# Swapping side chains on a nanobody against an Oleiphilus ribosomal subunit interface protein

The target, a ribosomal subunit interface protein from an unclassified Oleiphilus (possibly one domain of it): MLYLNVNEKVLAYWERTIDLYYNIHLGSLVDDIESVNLFIDKQTSVQDTVYRCELDVIPANGQKISIALELENCGAAIEQIFAKARRSMLRRIRGINEPKTVAQTG

The starting nanobody: QVKLEESGGGLVQAGGSLRLSCAASGRTRLIYEMGWFRQTPGKERELVAAINPGNGDTHYADSVKGRFTISRDNAKSTVYLQMNSLKPEDTAVYYCAARNNRGSFDYWGPGTQVTVSS

Here is the predicted structure of the unmutated complex.
């Protein structure tokens, strides 16, 4: 299940895009994921506005995967954080499901 | 637009166990944190335990660590408080509460009485 901890203005604009990239990148891994939490914070300074995105993925087996990034473009941040999550999950699944090196006998 | 409803309160002897349930409905995927507060007459509500349903992070009041466990069931949008080794000082009305961000808890259940007899 995808949880969204995003301020109201960002959510109103980006909720559909968030759901789209969630489905694109993690939809095929739903049986391997217990839950996903996306946090987006819009940080405005005197010089720049950046979006800090944090994503926590709780695998069905194993420890939480935590990913963070900051970008000036929110849509790119959402796409990239879900893409990173997919790669991290595939590495985790491959490590769990890879057979051990066959022990050689005699 | 989250509604919360508790169940599982009651009377139990000291040393016993009780499990509280809190079912959430509405826009539950926006819940940042959900948990339990308790209140005795004449005192302020105090946080007992909380969980972020999205990532599973938990925290507990010092007075209940090791005795109480908060957990979640995402499919049912439900949070549980397993209370073990109950003491008379745990007697209170227990309220389920939720917040959608790091601000104040804005959503509250009606409360359930837990009474621990000596």
């Amino acid at each position: 299940m995808l949880y969204l901890n995003v301020n109201e203005k960002v959510l109103a604009y980006w909720e559909r895009t968030i759901d789209l990239y969630y489905n694109i990148h993690l939809g095929s891994l739903v049986d391997d994921i217990e839950s996903v939490n996306l946090f987006i914070d819009k940080q405005t300074s005197v010089q720049d506005t950046v979006y800090r995105c944090e994503l926590d993925v709780i695998p069905a087996n194993g420890q939480k995967i935590s990913i963070a990034l900051e970008l000036e473009n929110c849509g790119a941040a959402i796409e990239q954080i879900f893409a990173k999550a997919r790669r991290s999950m595939l590495r985790r699944i491959r490590g769990i499901n890879e057979p051990k090196t066959v022990a050689q006998t005699g | 637009q989250v509604k919360l409803e508790e169940s599982g309160g009651g009377l139990v002897q000291a040393g016993g166990s009780l499990r509280l349930s809190c079912a959430a409905s509405g826009r539950t995927r926006l819940i940042y944190e959900m948990g339990w507060f308790r209140q005795t007459p004449g005192k302020e509500r105090e946080l007992v335990a909380a969980i972020n349903p999205g990532n599973g992070d938990t925290h507990y009041a010092d007075s209940v660590k090791g005795r109480f466990t908060i957990s979640r069931d995402n499919a049912k949008s439900t949070v549980y408080l397993q209370m073990n080794s109950l003491k008379p000082e745990d007697t209170a009305v227990y309220y389920c509460a939720a917040r959608n961000n790091r601000g104040s808890f804005d959503y509250w259940g009606p409360g359930t009485q837990v009474t621990v007899s000596s």

Numbering runs sequentially along each chain, with no antibody scheme. All structures and binding outcomes here are computed, and none is measured.

The site spans target strands and a neighboring helix. The nanobody's CDR1 lies along target Leu4 and Asn5 and reaches Leu11, Glu15 and Asp19 in the helix. CDR2 meets target Tyr3, Ser35, Asp56 and Lys64, while CDR3 touches Phe39. In the framework, binder Arg72 pairs with target Glu34, and binder Asn74 hydrogen-bonds to target Tyr3.

Each candidate is made from, and compared with, the working design, meaning the best so far. Swaps are always in the binder.

## Candidate 1

With leucine 30 changed to glycine, affinity for the target will probably fall sharply. Leu30, in CDR1, rests against target Leu4 and Leu11. Glycine removes that hydrophobic cover and makes the loop more flexible, and either effect could explain why the complex can no longer be modeled reliably.

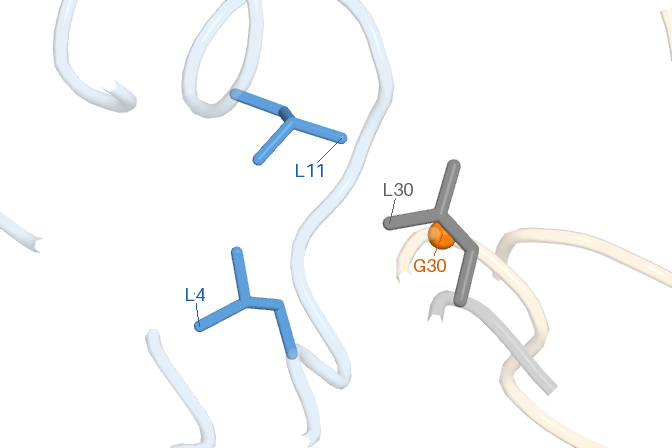
Leucine 30 to glycine beside target Leu4 and Leu11, with the old side chain in gray, the new in orange and target residues in blue. Dashes in these pictures mark polar contacts in a single prediction; the text follows the consensus of the predictions, so the two can differ.

## Candidate 2

The predicted change in binding for proline 53 to serine plus asparagine 100 to lysine is a large decrease. Pro53, in CDR2, lies against target Tyr3, while Asn100, in CDR3, only grazes target Asn5. No dependable binding mode remains. Proline pairs well with aromatic rings, so its loss is a plausible cause, but the swaps cannot be separated.

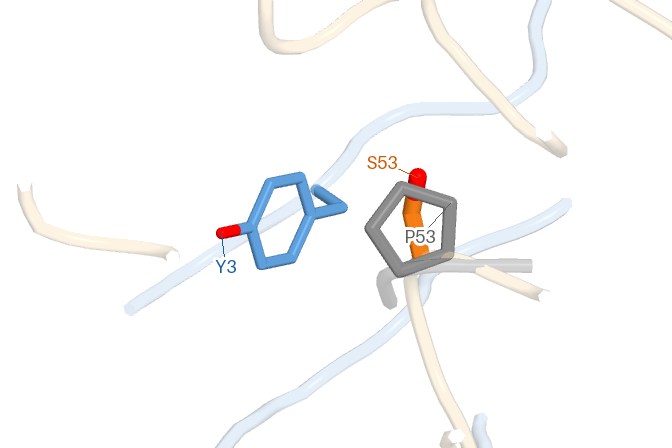
Proline 53 to serine, with target Tyr3.

## Candidate 3

Modeling suggests that, with leucine 30 to phenylalanine and arginine 102 to serine, the binder loses much of its affinity. Its placement becomes uncertain. A rigid ring may not fit where leucine meets target Leu4 and Leu11, and serine is probably too short to replace CDR3's Arg102 against target Phe39.

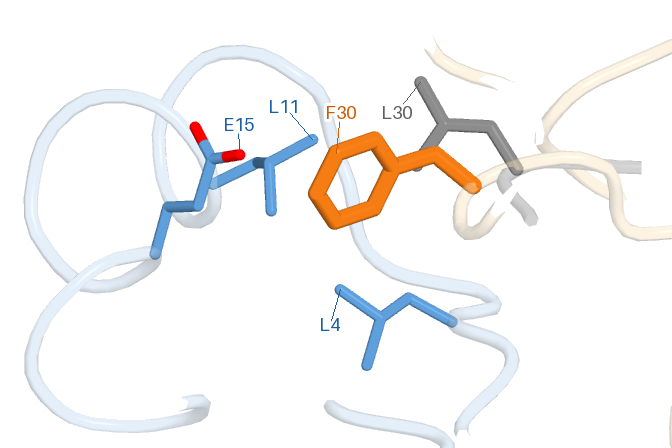
Leucine 30 to phenylalanine, with target Leu4, Leu11 and Glu15.

## Candidate 4

If glycine 54 becomes glutamine, affinity will probably decrease. Gly54, in CDR2, hydrogen-bonds through its backbone to target Ser35, and the candidate has no trustworthy pose. A side chain may crowd this close approach or disfavor a backbone shape that glycine adopts easily.

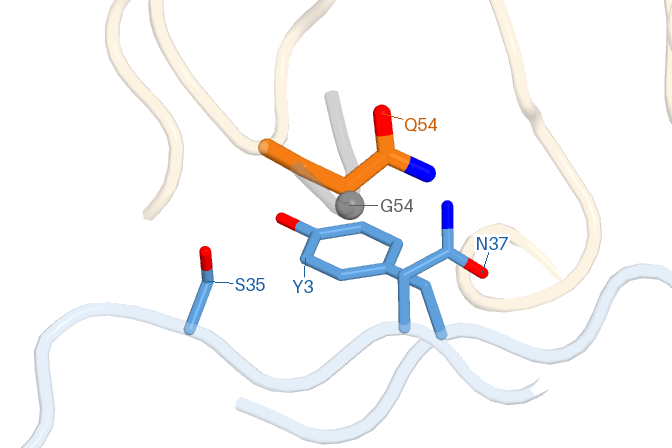
Glycine 54 to glutamine, with target Tyr3, Ser35 and Asn37.

## Candidate 5

For tyrosine 32 to phenylalanine with glycine 54 to aspartate, the computed result is a large drop in binding. Tyr32, in CDR1, sits against target Asn5 and loses only its hydroxyl. Aspartate puts a side chain at position 54 again, this time bringing negative charge toward an already acidic surface. That seems the likelier culprit, though the unresolved pose cannot confirm it.

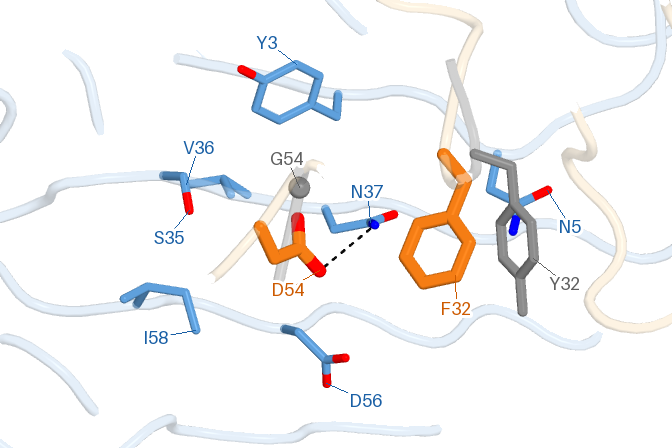
Glycine 54 to aspartate and tyrosine 32 to phenylalanine, with target residues including Asn5, Ser35 and Asn37.

## Candidate 6

The model suggests that, on swapping proline 53 to phenylalanine, the binder loses affinity. An aromatic ring could in principle stack with target Tyr3, but no reliable complex emerges. Proline's compact shape, or its restraint on the loop, probably matters more than hydrophobicity alone.

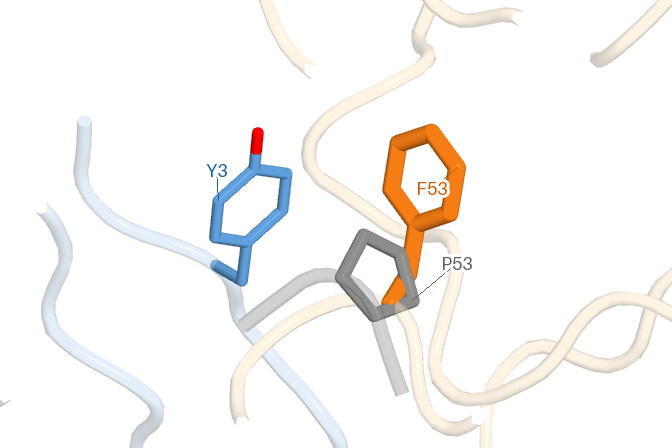
Proline 53 to phenylalanine, with target Tyr3.

## Candidate 7

With asparagine 52 to leucine and proline 53 to asparagine, affinity is expected to fall steeply. Asn52 only brushes target Asn5 and Asn37, though it might help shape CDR2. The proline ring against target Tyr3 is gone once more, and the pose is again uncertain. Either swap could be responsible.

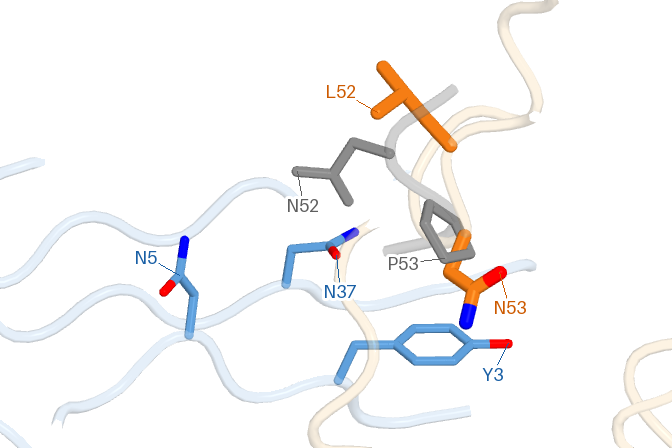
Proline 53 to asparagine and asparagine 52 to leucine, with target Tyr3, Asn5 and Asn37.

## Candidate 8

The predicted change in binding for asparagine 55 to phenylalanine is an increase. Asn55, in CDR2, touches and hydrogen-bonds to target Asp56. Phenylalanine gives up the bond but spreads across target Asn37, Asp56 and Lys64. Even polar residues offer surface for a flat ring to cover, and the wider contact apparently outweighs the lost bond. This becomes the working design.

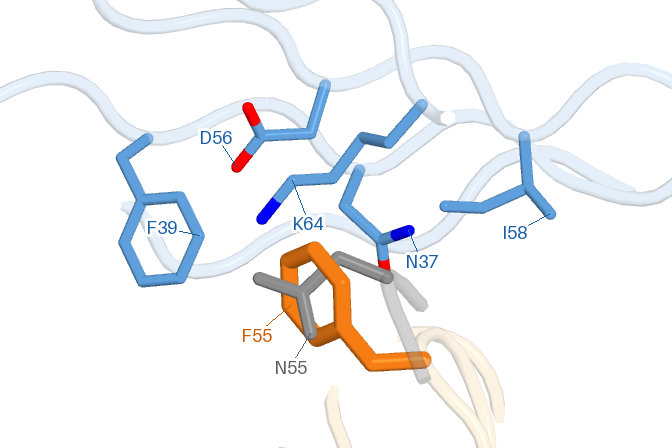
Asparagine 55 to phenylalanine, with target Asn37, Phe39, Asp56, Ile58 and Lys64.

## Candidate 9

Modeling suggests that, with leucine 30 to phenylalanine and phenylalanine 55 to serine, the binder loses a great deal of affinity. Serine removes the ring covering target Asn37, Asp56 and Lys64, while Phe30 may fit poorly beside target Leu4 and Leu11. With no settled pose, their shares of the loss are unknown.

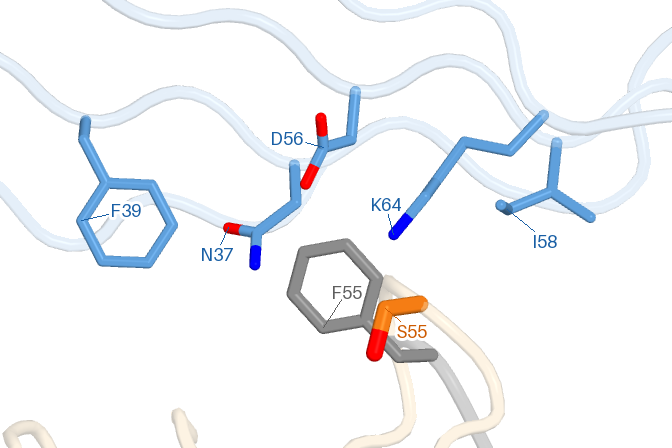
Phenylalanine 55 to serine, with target Asn37, Phe39, Asp56, Ile58 and Lys64.

## Candidate 10

If glycine 56 becomes arginine, affinity will probably stay about the same. Binder Gly56, in CDR2, has no consistent partner, and arginine gains a salt bridge to target Glu34. An exposed ion pair may barely repay the cost of shedding water and ordering a long side chain. The swap is not kept.

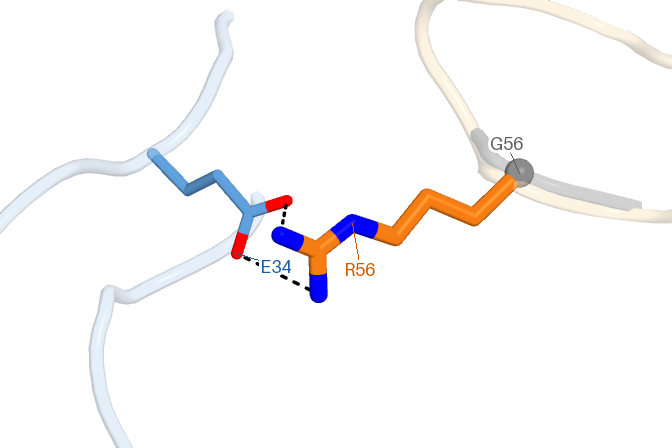
Glycine 56 to arginine, with target Glu34.

## Candidate 11

For arginine 29 to threonine, the computed result is a large decrease in binding. Arg29, in CDR1, lies against target Leu4, shares a backbone hydrogen bond with it, and forms salt bridges to target Glu15 and Asp19. Threonine has neither the reach nor the charge for those acids, which probably explains why the binder finds no convincing placement.

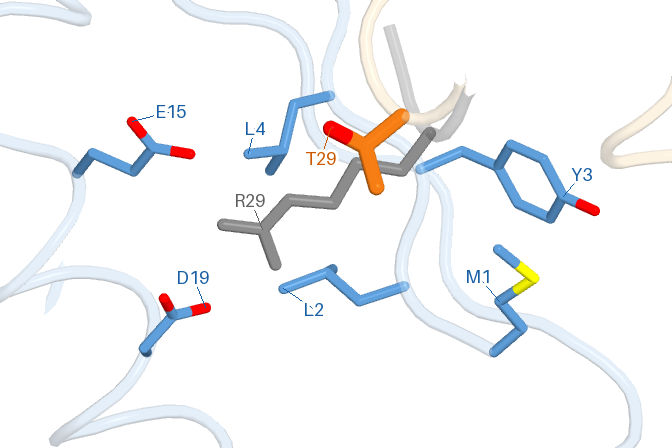
Arginine 29 to threonine, laid onto the earlier design's pose, with target residues including Leu4, Glu15 and Asp19.

## Candidate 12

The model suggests that, with phenylalanine 55 to tryptophan and asparagine 100 to leucine, the binder gains affinity. Trp55 keeps contact with target Asn37 and Asp56, trades Lys64 for Phe39, and restores a hydrogen bond to Asp56. Leu100 has no steady partner, whereas asparagine grazed target Asn5. The contacts point to tryptophan, but an indirect effect of leucine is possible. Both swaps enter the working design.

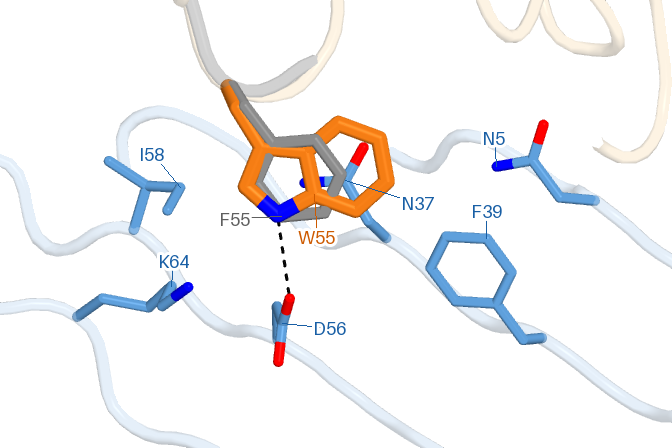
Phenylalanine 55 to tryptophan, with target residues including Asn37, Phe39 and Asp56.

## Candidate 13

With tryptophan 55 to tyrosine and glycine 56 to arginine, affinity will probably increase. Tyr55 keeps tryptophan's contacts and its hydrogen bond to target Asp56, and adds target Ile58 and Lys64. Where glycine had no partner, Arg56 pairs with target Glu34, lies along Ile58 and hydrogen-bonds to the backbone of Pro59 and Gly62.

Arginine made no clear difference beside Phe55 but is more fully engaged here. The neighbors may cooperate, though neither can be credited alone. Both are carried forward.

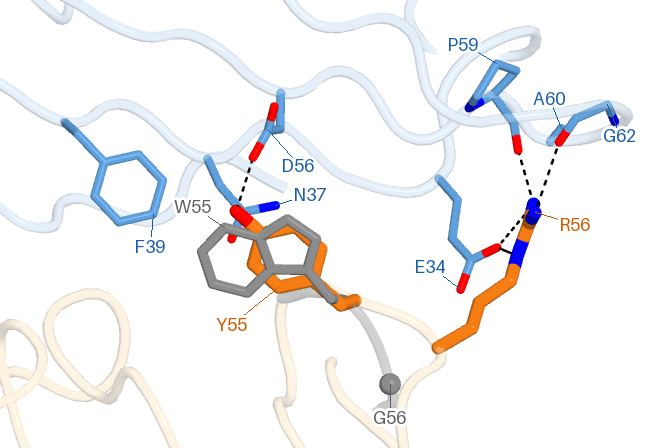
Tryptophan 55 to tyrosine and glycine 56 to arginine, with target residues including Glu34, Asp56, Pro59 and Gly62.

## Candidate 14

The predicted change in binding for leucine 30 to tyrosine plus arginine 56 to phenylalanine is a large decrease. Tyr30 still meets target Leu4 and Leu11 and adds a hydrogen bond to Glu15. However, binder Arg27 loses its salt bridge to that glutamate, and binder Tyr32 leaves target Asn5 and Phe39, suggesting a displaced CDR1. Phe56 touches target Glu34 and Ile58 but cannot make arginine's salt bridge or hydrogen bonds. Both swaps may contribute.

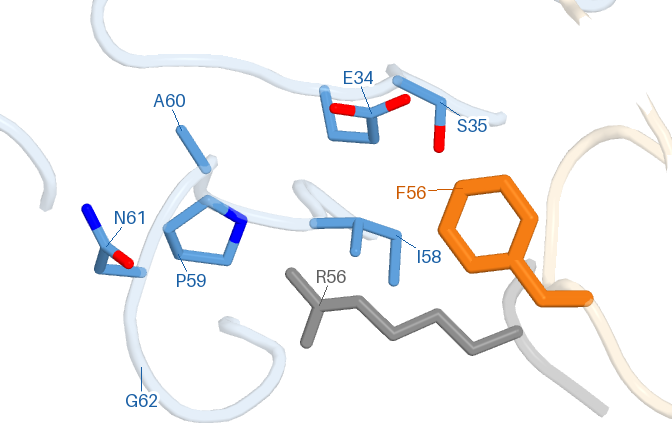
Arginine 56 to phenylalanine, with target residues including Glu34, Ile58, Pro59 and Gly62.

## Candidate 15

Modeling suggests that, with leucine 30 to valine and tyrosine 55 to phenylalanine, the binder loses substantial affinity. The shorter valine only skims target Leu4, Asn5 and Leu11. Phe55 keeps most of tyrosine's partners but loses target Ile58 and the hydrogen bond to Asp56. Each swap trims very little from its side chain, so the fit seems exacting at one or both positions.

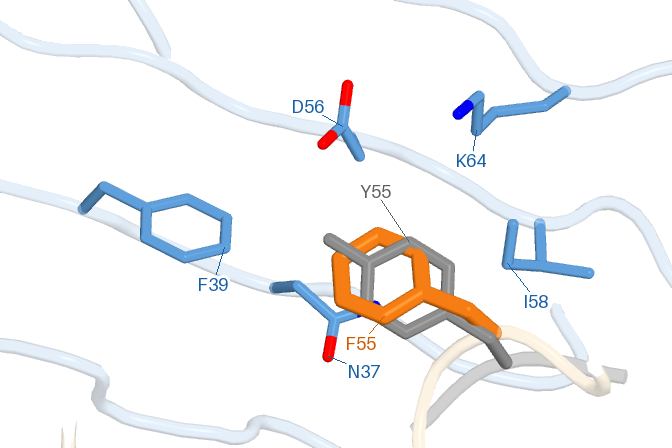
Tyrosine 55 to phenylalanine, with target Asn37, Phe39, Asp56, Ile58 and Lys64.

## Candidate 16

If glycine 54 becomes tyrosine, affinity is expected to drop sharply. In the working design, the Gly54 backbone hydrogen-bonds to both target Ser35 and Asn37. The candidate cannot be placed with confidence, consistent with there being little room for a side chain here.

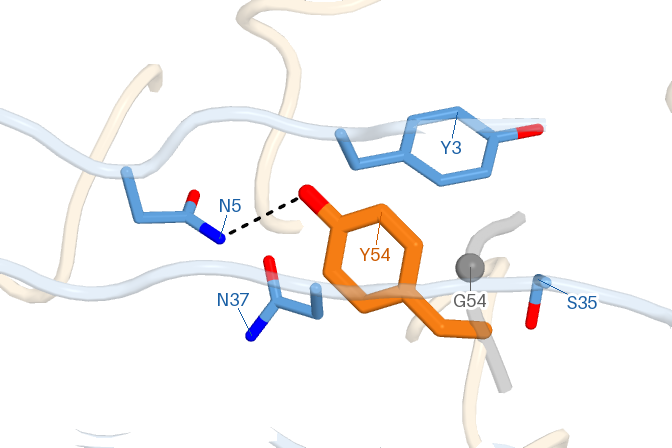
Glycine 54 to tyrosine, with target Tyr3, Asn5, Ser35 and Asn37.

## Candidate 17

For glycine 54 to threonine with asparagine 101 to arginine, the computed result is a large loss of binding. Thr54 touches and hydrogen-bonds to target Asn37, but glycine's bond to Ser35 is gone. In CDR3, Asn101 contacts target Asn5 and bonds to the Val6 backbone, whereas arginine only grazes Asn5.

Binder Tyr55 also loses target Asn37, Arg56 loses its bond to target Pro59, and Arg72 its salt bridge to target Glu34. This hints that CDR2 has shifted, though neither swap is isolated.

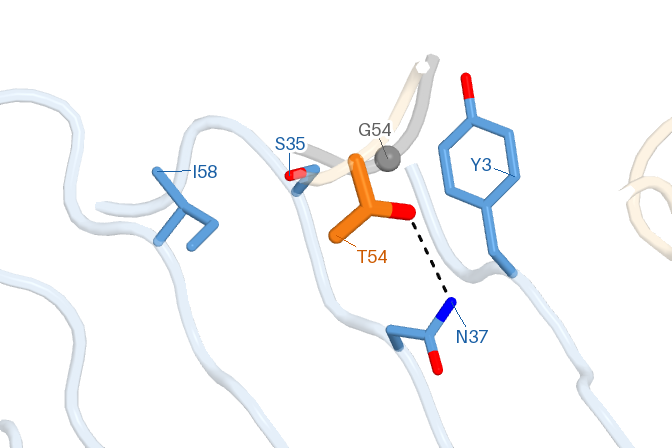
Glycine 54 to threonine, with target Tyr3, Ser35, Asn37 and Ile58.

## Candidate 18

The model suggests that, with leucine 30 to methionine and arginine 102 to lysine, the binder loses affinity. Met30 keeps target Leu11 but lets go of Leu4, and Lys102 makes only glancing contact with target Phe39. Both swaps are conservative, yet leucine's branching and arginine's flat guanidinium group may each give a closer fit.

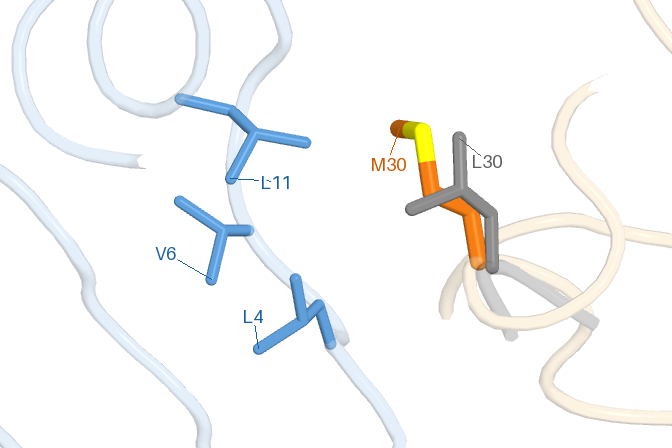
Leucine 30 to methionine, with target Leu4, Val6 and Leu11.

## Candidate 19

With arginine 29 changed to tyrosine, affinity will probably fall steeply. Tyr29 preserves the contact and backbone bond with target Leu4, and hydrogen-bonds to Glu15. The salt bridges to target Glu15 and Asp19 vanish, and binder Tyr32 loses target Asn5. Together with the threonine result, this suggests that the position needs positive charge as well as reach.

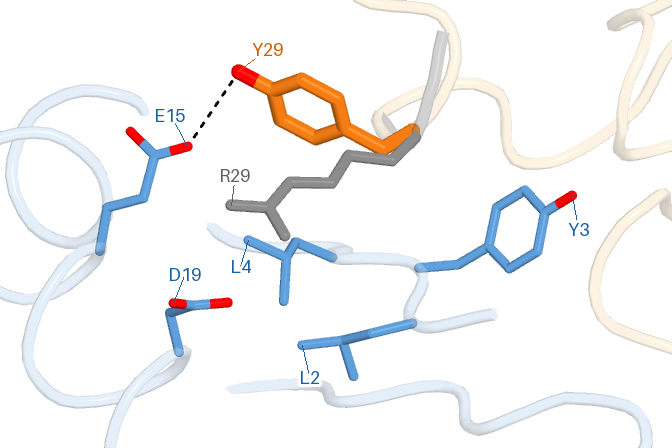
Arginine 29 to tyrosine, with target residues including Leu4, Glu15 and Asp19.

## The final design

The best design overall is candidate 13: QVKLEESGGGLVQAGGSLRLSCAASGRTRLIYEMGWFRQTPGKERELVAAINPGYRDTHYADSVKGRFTISRDNAKSTVYLQMNSLKPEDTAVYYCAARLNRGSFDYWGPGTQVTVSS

It differs from the start by asparagine 55 to tyrosine, glycine 56 to arginine and asparagine 100 to leucine. Its interface is modeled with confidence, and its predicted binding is far better than the starting design's.

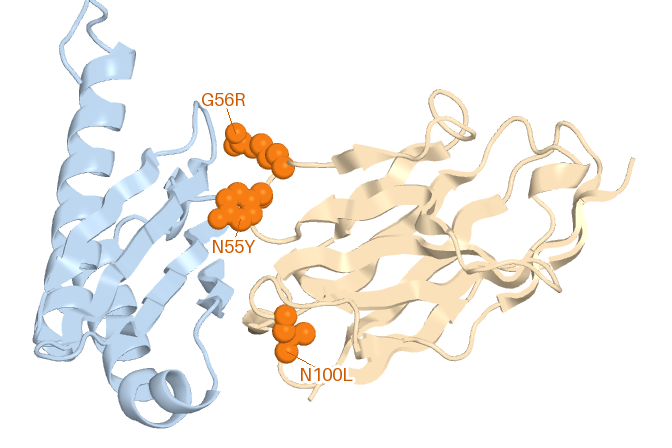
The whole final complex, with the target in pale blue, the binder in pale orange and side chains that differ from the start as orange spheres.

## What this target wants

In CDR1, the predictions favor Arg29, facing target Glu15 and Asp19, and Leu30, fitted against target Leu4 and Leu11. Every candidate that replaces Leu30 fares worse, although only glycine is tested alone.

In CDR2, they favor Pro53 against target Tyr3 and Gly54 close to target Ser35 and Asn37. Position 55 does best with an aromatic ring that can also hydrogen-bond to target Asp56. The preferred pairing is Tyr55 with Arg56, which engages target Glu34 and the backbone of Pro59 and Gly62.

In CDR3, Asn101 by target Asn5 and Val6, and Arg102 against target Phe39, look worth keeping, though the evidence comes from paired swaps. Leu100 has no demonstrated role. Binder Arg27, Arg72 and Asn74 also make polar contacts but are never varied.

The predictions argue against removing the charge at 29, resizing Leu30, replacing Pro53 or adding a side chain at 54. They also caution against counting on a new salt bridge or hydrogen bond, which may bring no gain if it stands alone or comes at the expense of neighboring contacts.